Biochemist: A loop tryptophan, with a nanobody's CDR3 gathered around it, marks this site on a bacterial BIG2 domain-containing protein.

The target is: MNYQDLGFYYWDVFPKKIKVTRSWWSMSVPLSIRGTPKGELQYETADSSIAWVDWEGRVRLGWRTGATIIMVYDSPSRDSIRYVEIEVIEEYGGGYGEPS

The starting nanobody is: EVQLVESGGGVVQPGGSLRLSCAASGFTLSRVEMYWYRQAAGIERELIASISPDDRTNYVDSVKGRFTISRDNSENTMYLQMNSLRAEDTGLYYCASYLPGPRTRGGYYPYWGQGTLVTVSS

In silico complex, binder last:
Amino acid sequence: MNYQDLGFYYWDVFPKKIKVTRSWWSMSVPLSIRGTPKGELQYETADSSIAWVDWEGRVRLGWRTGATIIMVYDSPSRDSIRYVEIEVIEEYGGGYGEPS
Amino acid sequence: EVQLVESGGGVVQPGGSLRLSCAASGFTLSRVEMYWYRQAAGIERELIASISPDDRTNYVDSVKGRFTISRDNSENTMYLQMNSLRAEDTGLYYCASYLPGPRTRGGYYPYWGQGTLVTVSS
């Protein structure tokens, strides 16, 4: 059970799974935080060439298609973790979109 | 210390050409996606081209066919060849990348050069 002290500090991140088409323009997918994390959220990605998290906590696309996991920690002490799965798939015949 | 330094800007007539350079230090340019942006007066910075570690390149429609992004990994330098320049290409040109930052939050941060000015005047 991975919760904060007997339910006093419940928190979670959504969505749990993201599936997006590779696009040239930086698309960002916001993460929704529920409850009360212990502190300032921390972000890491298992394979940042597929997706990464920017300084504002948004999920951004890398340069490769594939699947990876985003790790979200509820504070700098990183005692509590949640996972977001992301899959980036190829788009046929890509044109380039607007600046981000 | 991450540093990006643009050079090669100047004044050119419509139809002319320029080659911009972006010298990178503190990271390996070929391992990350690199970008060129430009900013005209009174307009937000516009992403115009990118190059990926696997050499996939992308361009906005307004420069496609006229601009070519490339890199020289042995010199840790990226280039933007600009041909058939138009008045509307006038602006400050920046190279950029998103890299892991020193923040306690983790995540990636934008790193920019100082920009190099391109003026296309008749």
């Amino acid at each position: 059970m991975n919760y904060q002290d007997l339910g006093f500090y419940y928190w979670d991140v959504f969505p749990k799974k993201i599936k997006v088409t590779r696009s040239w323009w930086s698309m960002s997918v916001p993460l929704s935080i529920r409850g009360t994390p212990k502190g300032e959220l921390q972000y890491e990605t298992a394979d940042s060439s597929i997706a990464w998290v920017d300084w504002e906590g948004r999920v951004r696309l890398g340069w490769r298609t594939g699947a990876t996991i985003i790790m979200v920690y509820d504070s700098p002490s990183r005692d509590s973790i949640r996972y977001v799965e992301i899959e980036v798939i190829e788009e046929y015949g890509g044109g380039y979109g607007e600046p981000s | 210390e991450v540093q990006l330094v643009e050079s090669g800007g100047g004044v050119v007539q419509p139809g002319g050409s320029l080659r911009l350079s972006c010298a990178a230090s503190g990271f390996t340019l070929s391992r990350v996606e690199m970008y060129w942006y430009r900013q005209a007066a009174g307009i937000e910075r516009e992403l115009i081209a990118s190059i990926s570690p696997d050499d996939r390149t992308n361009y906005v429609d307004s420069v496609k066919g006229r601009f070519t992004i490339s890199r020289d990994n042995s010199e840790n330098t990226m280039y933007l060849q600009m041909n058939s320049l138009r008045a509307e290409d006038t602006g400050l040109y920046y190279c950029a990348s998103y890299l892991p930052g020193p923040r306690t939050r983790g995540g990636y941060y934008p790193y920019w050069g100082q920009g190099t000015l391109v003026t296309v005047s008749s």

How do they meet?

Structural biologist: Numbering sequentially along each chain, without an antibody scheme, that residue is the target's Trp55. CDR2 covers target Trp63, and the framework meets target Trp24 and Trp25. All structures and binding effects here are computed predictions, not laboratory measurements.

Biochemist: What if the binder has glycine in place of Arg56, asparagine in place of Arg105, arginine in place of Gly106 and glutamate in place of Pro110?

Structural biologist: Arg56 touches target Arg22 and Glu90, Arg105 meets target Glu40 and Trp55, Gly106 grazes target Gln42 and Tyr43, and Pro110 rests on Trp55. The variant is predicted to weaken binding greatly. No reliable pose emerges, so the cause is unclear.

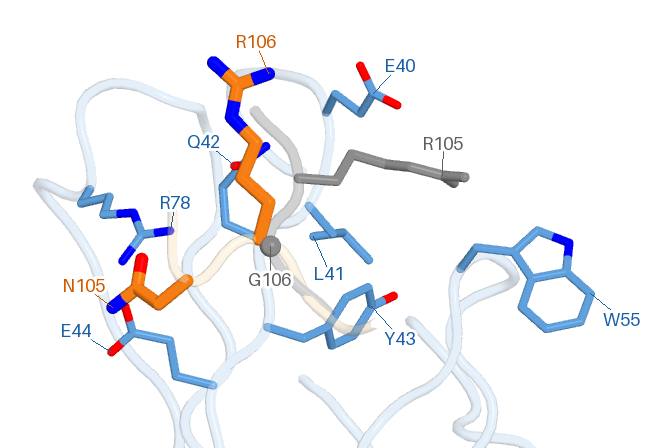
Binder Asn105 and Arg106 (orange, old side chains gray) are overlaid on the parent pose near target Glu40 and Trp55 (blue). These views use one predicted model apiece and draw its polar contacts as dashes; some don't hold up in repeat predictions, and the text doesn't count them.

Biochemist: And arginine in place of Gly106 alone?

Structural biologist: Replacing that glycine beside target Gln42 and Tyr43 is predicted to strengthen binding. The pose shifts, and binder Arg106 and Arg105 form salt bridges with target Glu40 and Glu44, respectively. Complementary charge probably helps. This becomes the parent sequence.

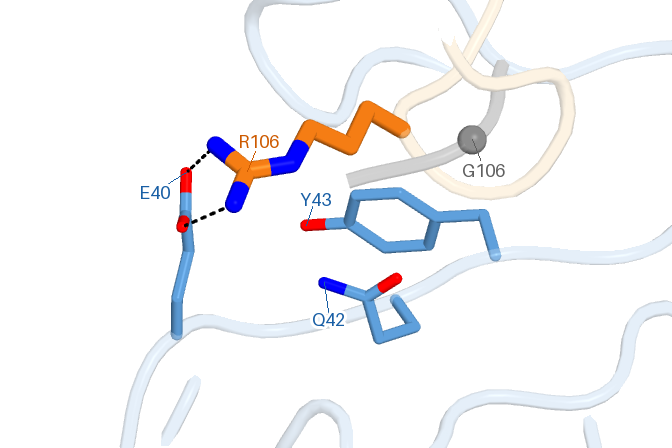
Arginine replaces binder Gly106 near target Glu40, Gln42 and Tyr43.

Biochemist: What about asparagine in place of both Ser52 and Gly107?

Structural biologist: Ser52 brushes target Trp63, and Gly107 skims target Val53 through Trp55. Predicted binding is essentially unchanged, so the parent stays. Asn52 leans on Trp63 and Asn107 hydrogen-bonds to the target's Asp54 backbone, but the pose moves and binder Arg105 loses its salt bridge. Gains and losses may cancel.

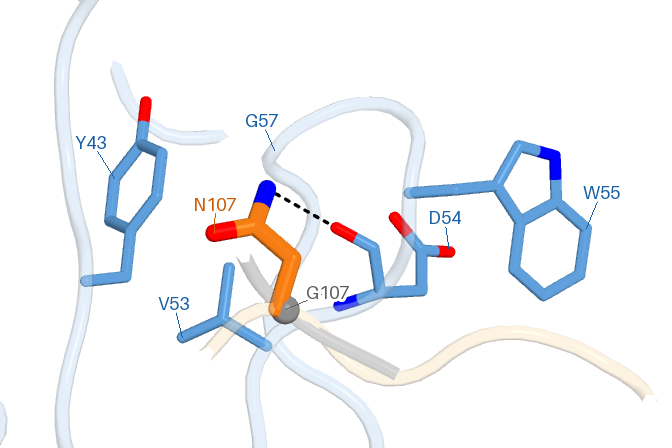
Asparagine replaces binder Gly107 near target Tyr43 and Asp54.

Biochemist: Aspartate in place of Asn58?

Structural biologist: Asn58 lies against target Trp24. The substitution is predicted to destabilize the complex. Aspartate keeps that contact, so the cost may lie in shielding a charge from water beside an aromatic ring.

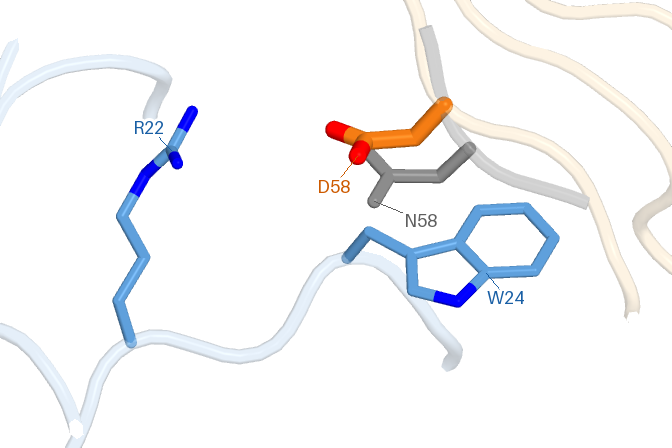
Aspartate replaces binder Asn58 near target Arg22 and Trp24.

Biochemist: And aspartate in place of Tyr108, in CDR3?

Structural biologist: That tyrosine covers target Trp52, hydrogen-bonds to target Ser48, and pairs backbones with target Val53 and Trp55. By the model, the variant is far less likely to bind, and its placement is uncertain. A short, charged side chain presumably cannot replace the ring's broad surface.

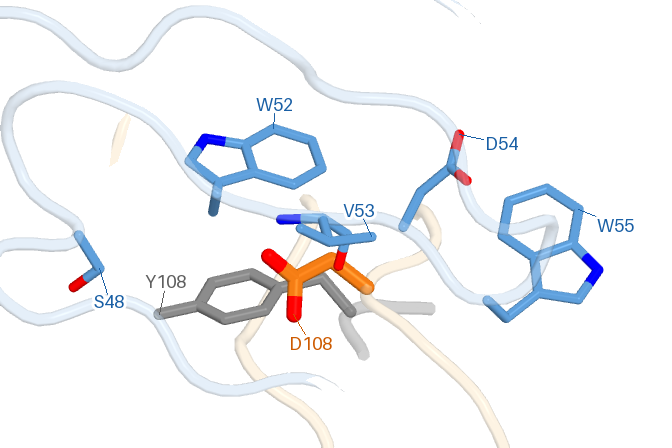
Aspartate replacing binder Tyr108 is overlaid on the parent pose near target Ser48 and Trp52.

Biochemist: Suppose asparagine in place of Ser52 and Gly107 comes with leucine in place of Pro100 and proline in place of Gly101?

Structural biologist: The first two lightly touch the target around Trp63 and Trp55, while the others make no lasting contact. Together they are predicted to weaken binding. The pose shifts, with Asn107 against target Tyr43 and Asp54. Since the asparagines alone are neutral, moving the proline may reshape CDR3 unfavorably.

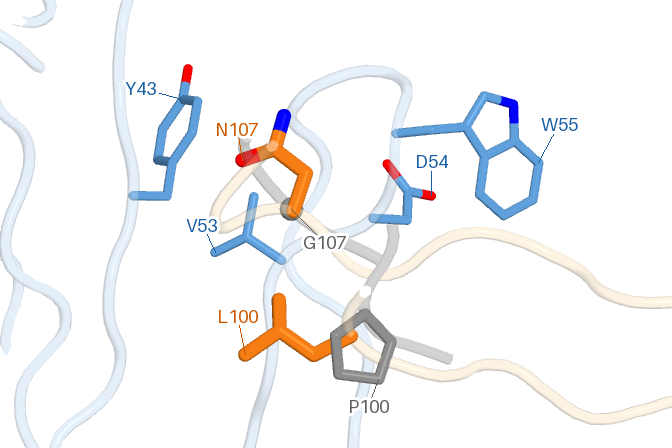
Binder substitutions Asn107 and Leu100 appear with target Tyr43 and Asp54.

Biochemist: How about threonine in place of Met34, asparagine in place of Ser52, aspartate in place of Asn58 and serine in place of Arg103?

Structural biologist: Only Ser52 and Asn58 reach the target, at Trp63 and Trp24. This set is predicted to destabilize the complex severely. Both contacts persist, although binder Arg105 leaves target Arg78. Asp58 probably contributes, but the contacts don't explain so large a loss.

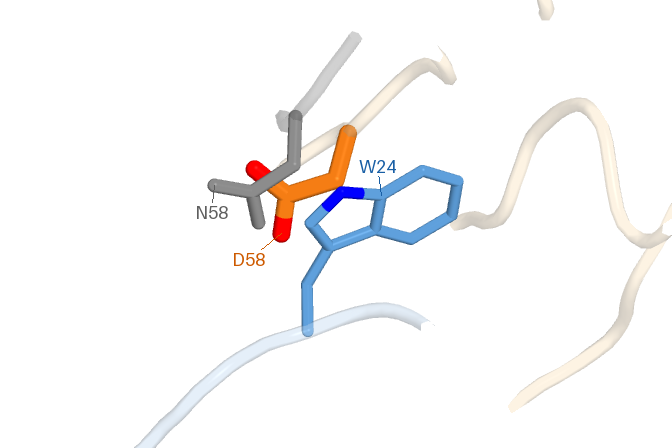
Aspartate replaces binder Asn58 beside target Trp24.

Biochemist: What does glycine in place of Arg56 do by itself?

Structural biologist: This CDR2 arginine forms a salt bridge with target Glu90 while crowding the positive target Arg22. The model finds binding about as likely as before. Glycine gives up both contacts, so attraction and repulsion may have been balanced. The parent keeps arginine.

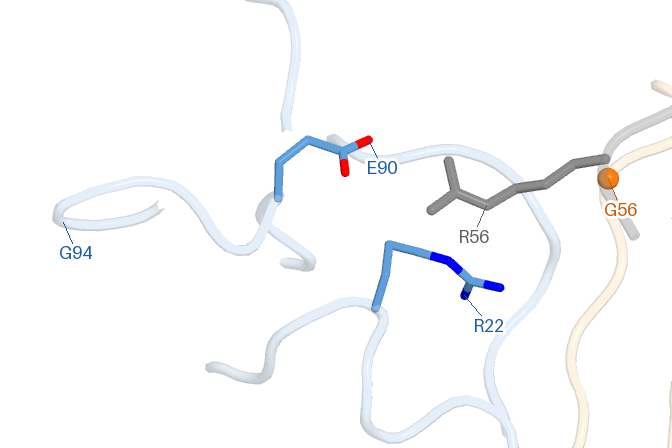
Glycine replaces binder Arg56 near target Arg22 and Glu90.

Biochemist: And that substitution with alanine in place of Ser52, serine in place of Arg103 and glutamate in place of Pro110?

Structural biologist: Beyond Arg56's contacts, Ser52 grazes target Trp63, Arg103 has no steady partner, and Pro110 sits on target Trp55. Binding is predicted to weaken sharply, with no dependable pose. Both variants containing Glu110 fare badly, suggesting that charge suits Trp55 poorly, though neither isolates it.

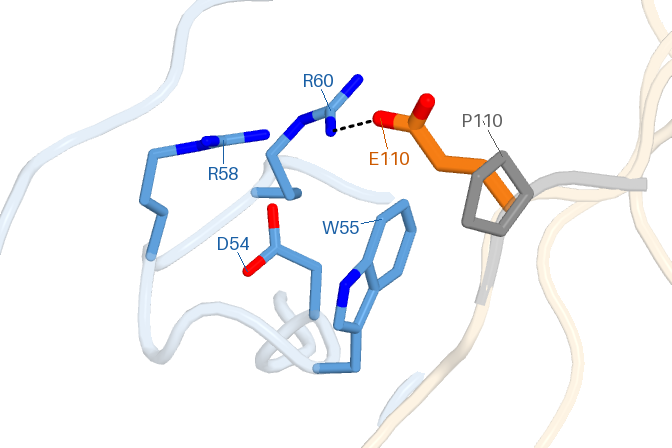
Glutamate replaces binder Pro110 near target Asp54 and Trp55.

Biochemist: What of leucine in place of Glu33, alanine in place of Ser52, leucine in place of Pro100 and asparagine in place of Arg105?

Structural biologist: Glu33 and Ser52 just reach target Trp63, and Pro100 has no stable contact. Arg105 pairs with target Glu44 but lies near target Arg78. The combination is predicted to stabilize the complex and becomes the parent sequence. Leu33 and Ala52 now press against Trp63, while Asn105 keeps a backbone hydrogen bond to target Tyr43. Nonpolar packing and reduced repulsion could both contribute.

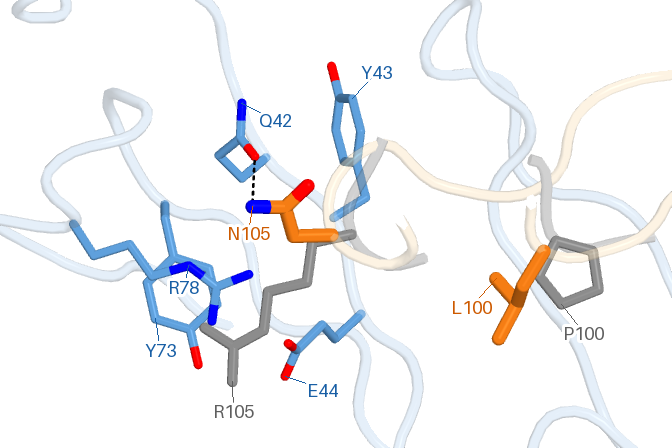
Binder substitutions Asn105 and Leu100 appear with target Tyr43, Glu44 and Arg78.

Biochemist: Then glutamate in place of Leu33, arginine in place of Asn105, and proline in place of both Gly101 and Tyr109?

Structural biologist: Leu33 touches target Gly62 and Trp63, Asn105 target Gln42 and Tyr43, and Tyr109 target Trp55. Gly101 has no regular partner. The model makes this variant much less likely to bind. In a shifted pose, Pro109 misses Trp55, Arg105 approaches target Arg78, and binder Arg106 loses its salt bridge. Any of these might matter.

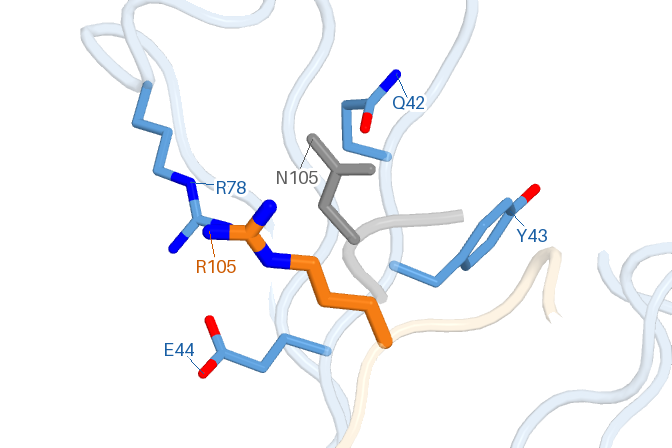
Arginine replaces binder Asn105 near target Glu44 and Arg78.

Biochemist: How about phenylalanine in place of Tyr35, glycine in place of Arg56, tyrosine in place of Asn58 and histidine in place of Tyr109?

Structural biologist: Tyr35 skims target Trp52 and Leu61, and the others meet target Arg22, Trp25 and Trp55, respectively. These substitutions are predicted to weaken binding. Tyr58 hydrogen-bonds to Trp25 and His109 stays on Trp55, but Phe35 loses contact and binder Val60 leaves Trp25. Lost packing may outweigh the new bond.

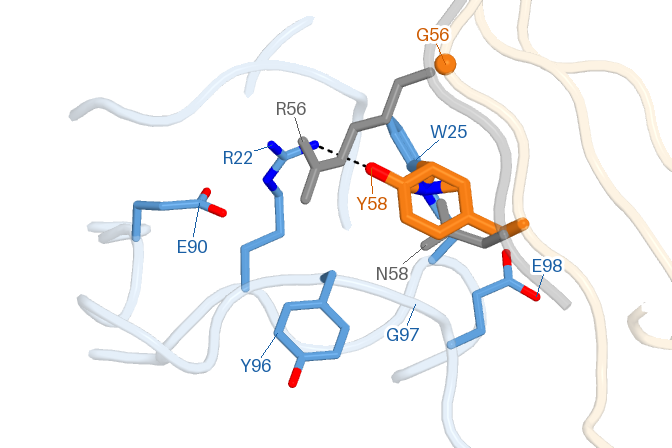
Binder substitutions Tyr58 and Gly56 appear with target Arg22 and Trp25.

Biochemist: And tyrosine in place of Asn58 with proline in place of Gly107?

Structural biologist: Asn58 contacts target Trp25, and Gly107 brushes target Tyr43 and Val53 through Trp55. The pair is predicted to destabilize the complex greatly, leaving no trustworthy pose. Proline might distort the backbone pairing of binder Tyr108, though Tyr58 could share the blame.

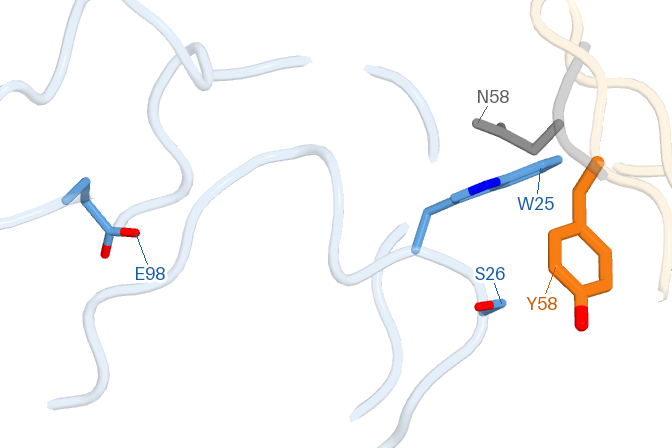
Tyrosine replaces binder Asn58 near target Trp25 and Ser26.

Biochemist: Isoleucine in place of Leu29, with glycine in place of Arg103?

Structural biologist: Neither Leu29 in CDR1 nor Arg103 in CDR3 consistently touches the target. This variant is more likely to bind, by the model, and becomes the parent sequence. The new residues make no steady contact either, so any explanation, such as altered loop shape, is conjecture.

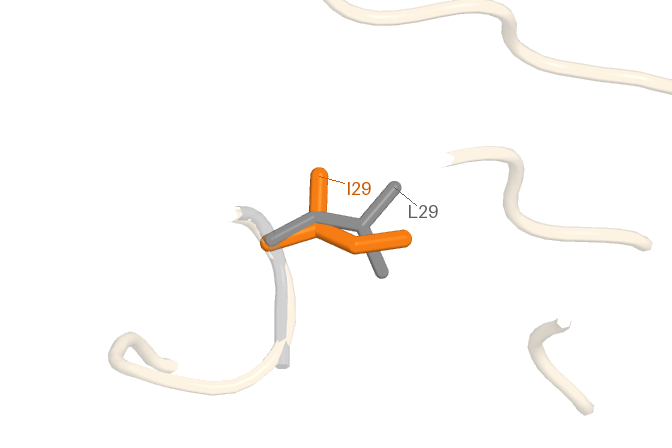
Isoleucine replaces binder Leu29, with no target residue close enough to draw.

Biochemist: What about glutamate in place of Leu33, arginine in place of both Gly103 and Asn105, and asparagine in place of Gly107?

Structural biologist: Leu33 covers target Gly62 and Trp63, Asn105 hydrogen-bonds to target Gln42 and Tyr43, Gly107 grazes the target around Asp54, and Gly103 has no steady contact. Binding is predicted to weaken substantially. Arg105 gains a salt bridge to target Glu44, but those hydrogen bonds disappear and Glu33 hardly reaches Trp63. Charge pairing apparently fails to compensate.

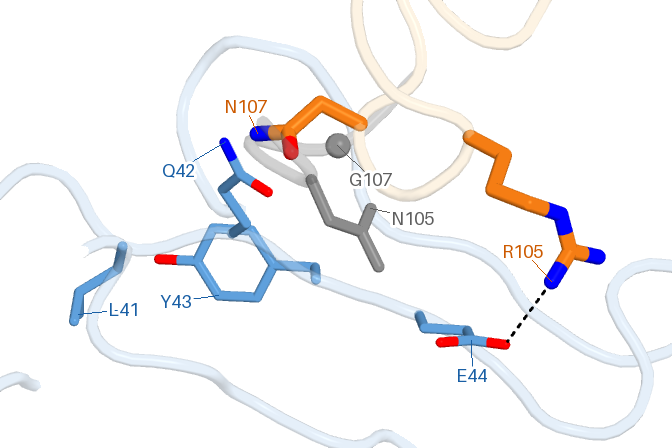
Binder substitutions Arg105 and Asn107 appear near target Tyr43 and Glu44, with the parent overlaid on the new pose.

Biochemist: And threonine in place of Tyr98?

Structural biologist: This CDR3 ring lies against target Trp52, Asp54 and Arg60. Its replacement is predicted to destabilize the complex severely, and no pose is convincing. Threonine is probably too short to span that surface.

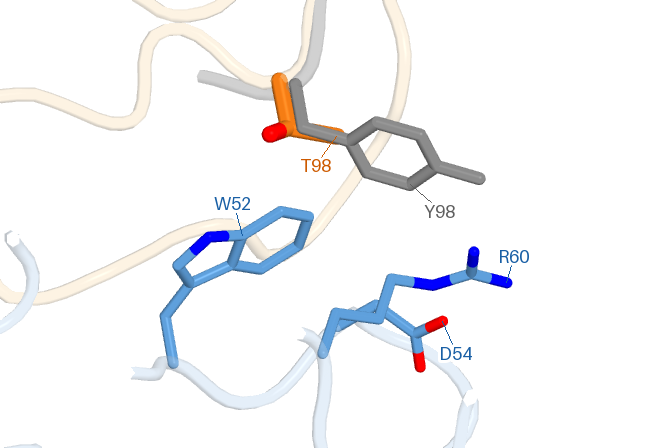
Threonine replacing binder Tyr98 is overlaid on the parent pose near target Trp52, Asp54 and Arg60.

Biochemist: Which design comes out best overall?

Structural biologist: The one carrying Ile29, Leu33, Ala52, Leu100, Gly103, Asn105 and Arg106. By the model, it is far more likely to bind than the starting nanobody, and its interface is confidently predicted.

Its sequence is: EVQLVESGGGVVQPGGSLRLSCAASGFTISRVLMYWYRQAAGIERELIASIAPDDRTNYVDSVKGRFTISRDNSENTMYLQMNSLRAEDTGLYYCASYLLGPGTNRGYYPYWGQGTLVTVSS

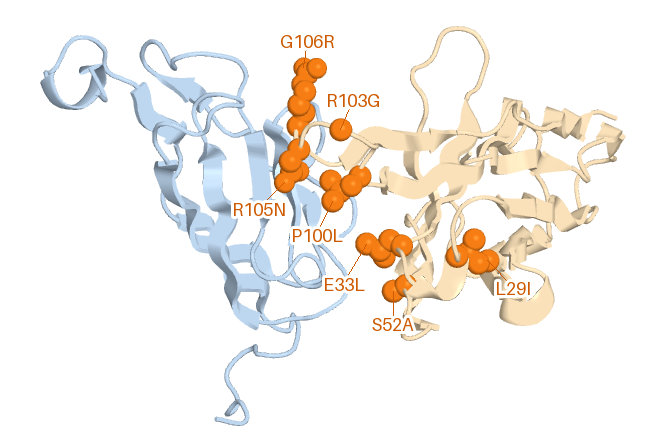
The final complex shows the target in pale blue, the binder in pale orange and the substituted side chains as orange spheres.

Biochemist: So what does this target want from a binder?

Structural biologist: The predictions most directly favor aromatic Tyr98 and Tyr108 against target Trp52, positive Arg106 facing target Glu40, and neutral Asn58 beside target Trp24 and Trp25. From combined substitutions, they also favor nonpolar Leu33 and Ala52 on target Trp63, Tyr109 and Pro110 on target Trp55, and uncharged Asn105 along the target's Tyr43 backbone. They argue against shrinking Tyr98 or Tyr108, placing acidic side chains against the target's tryptophans and, more tentatively, adding prolines to CDR3.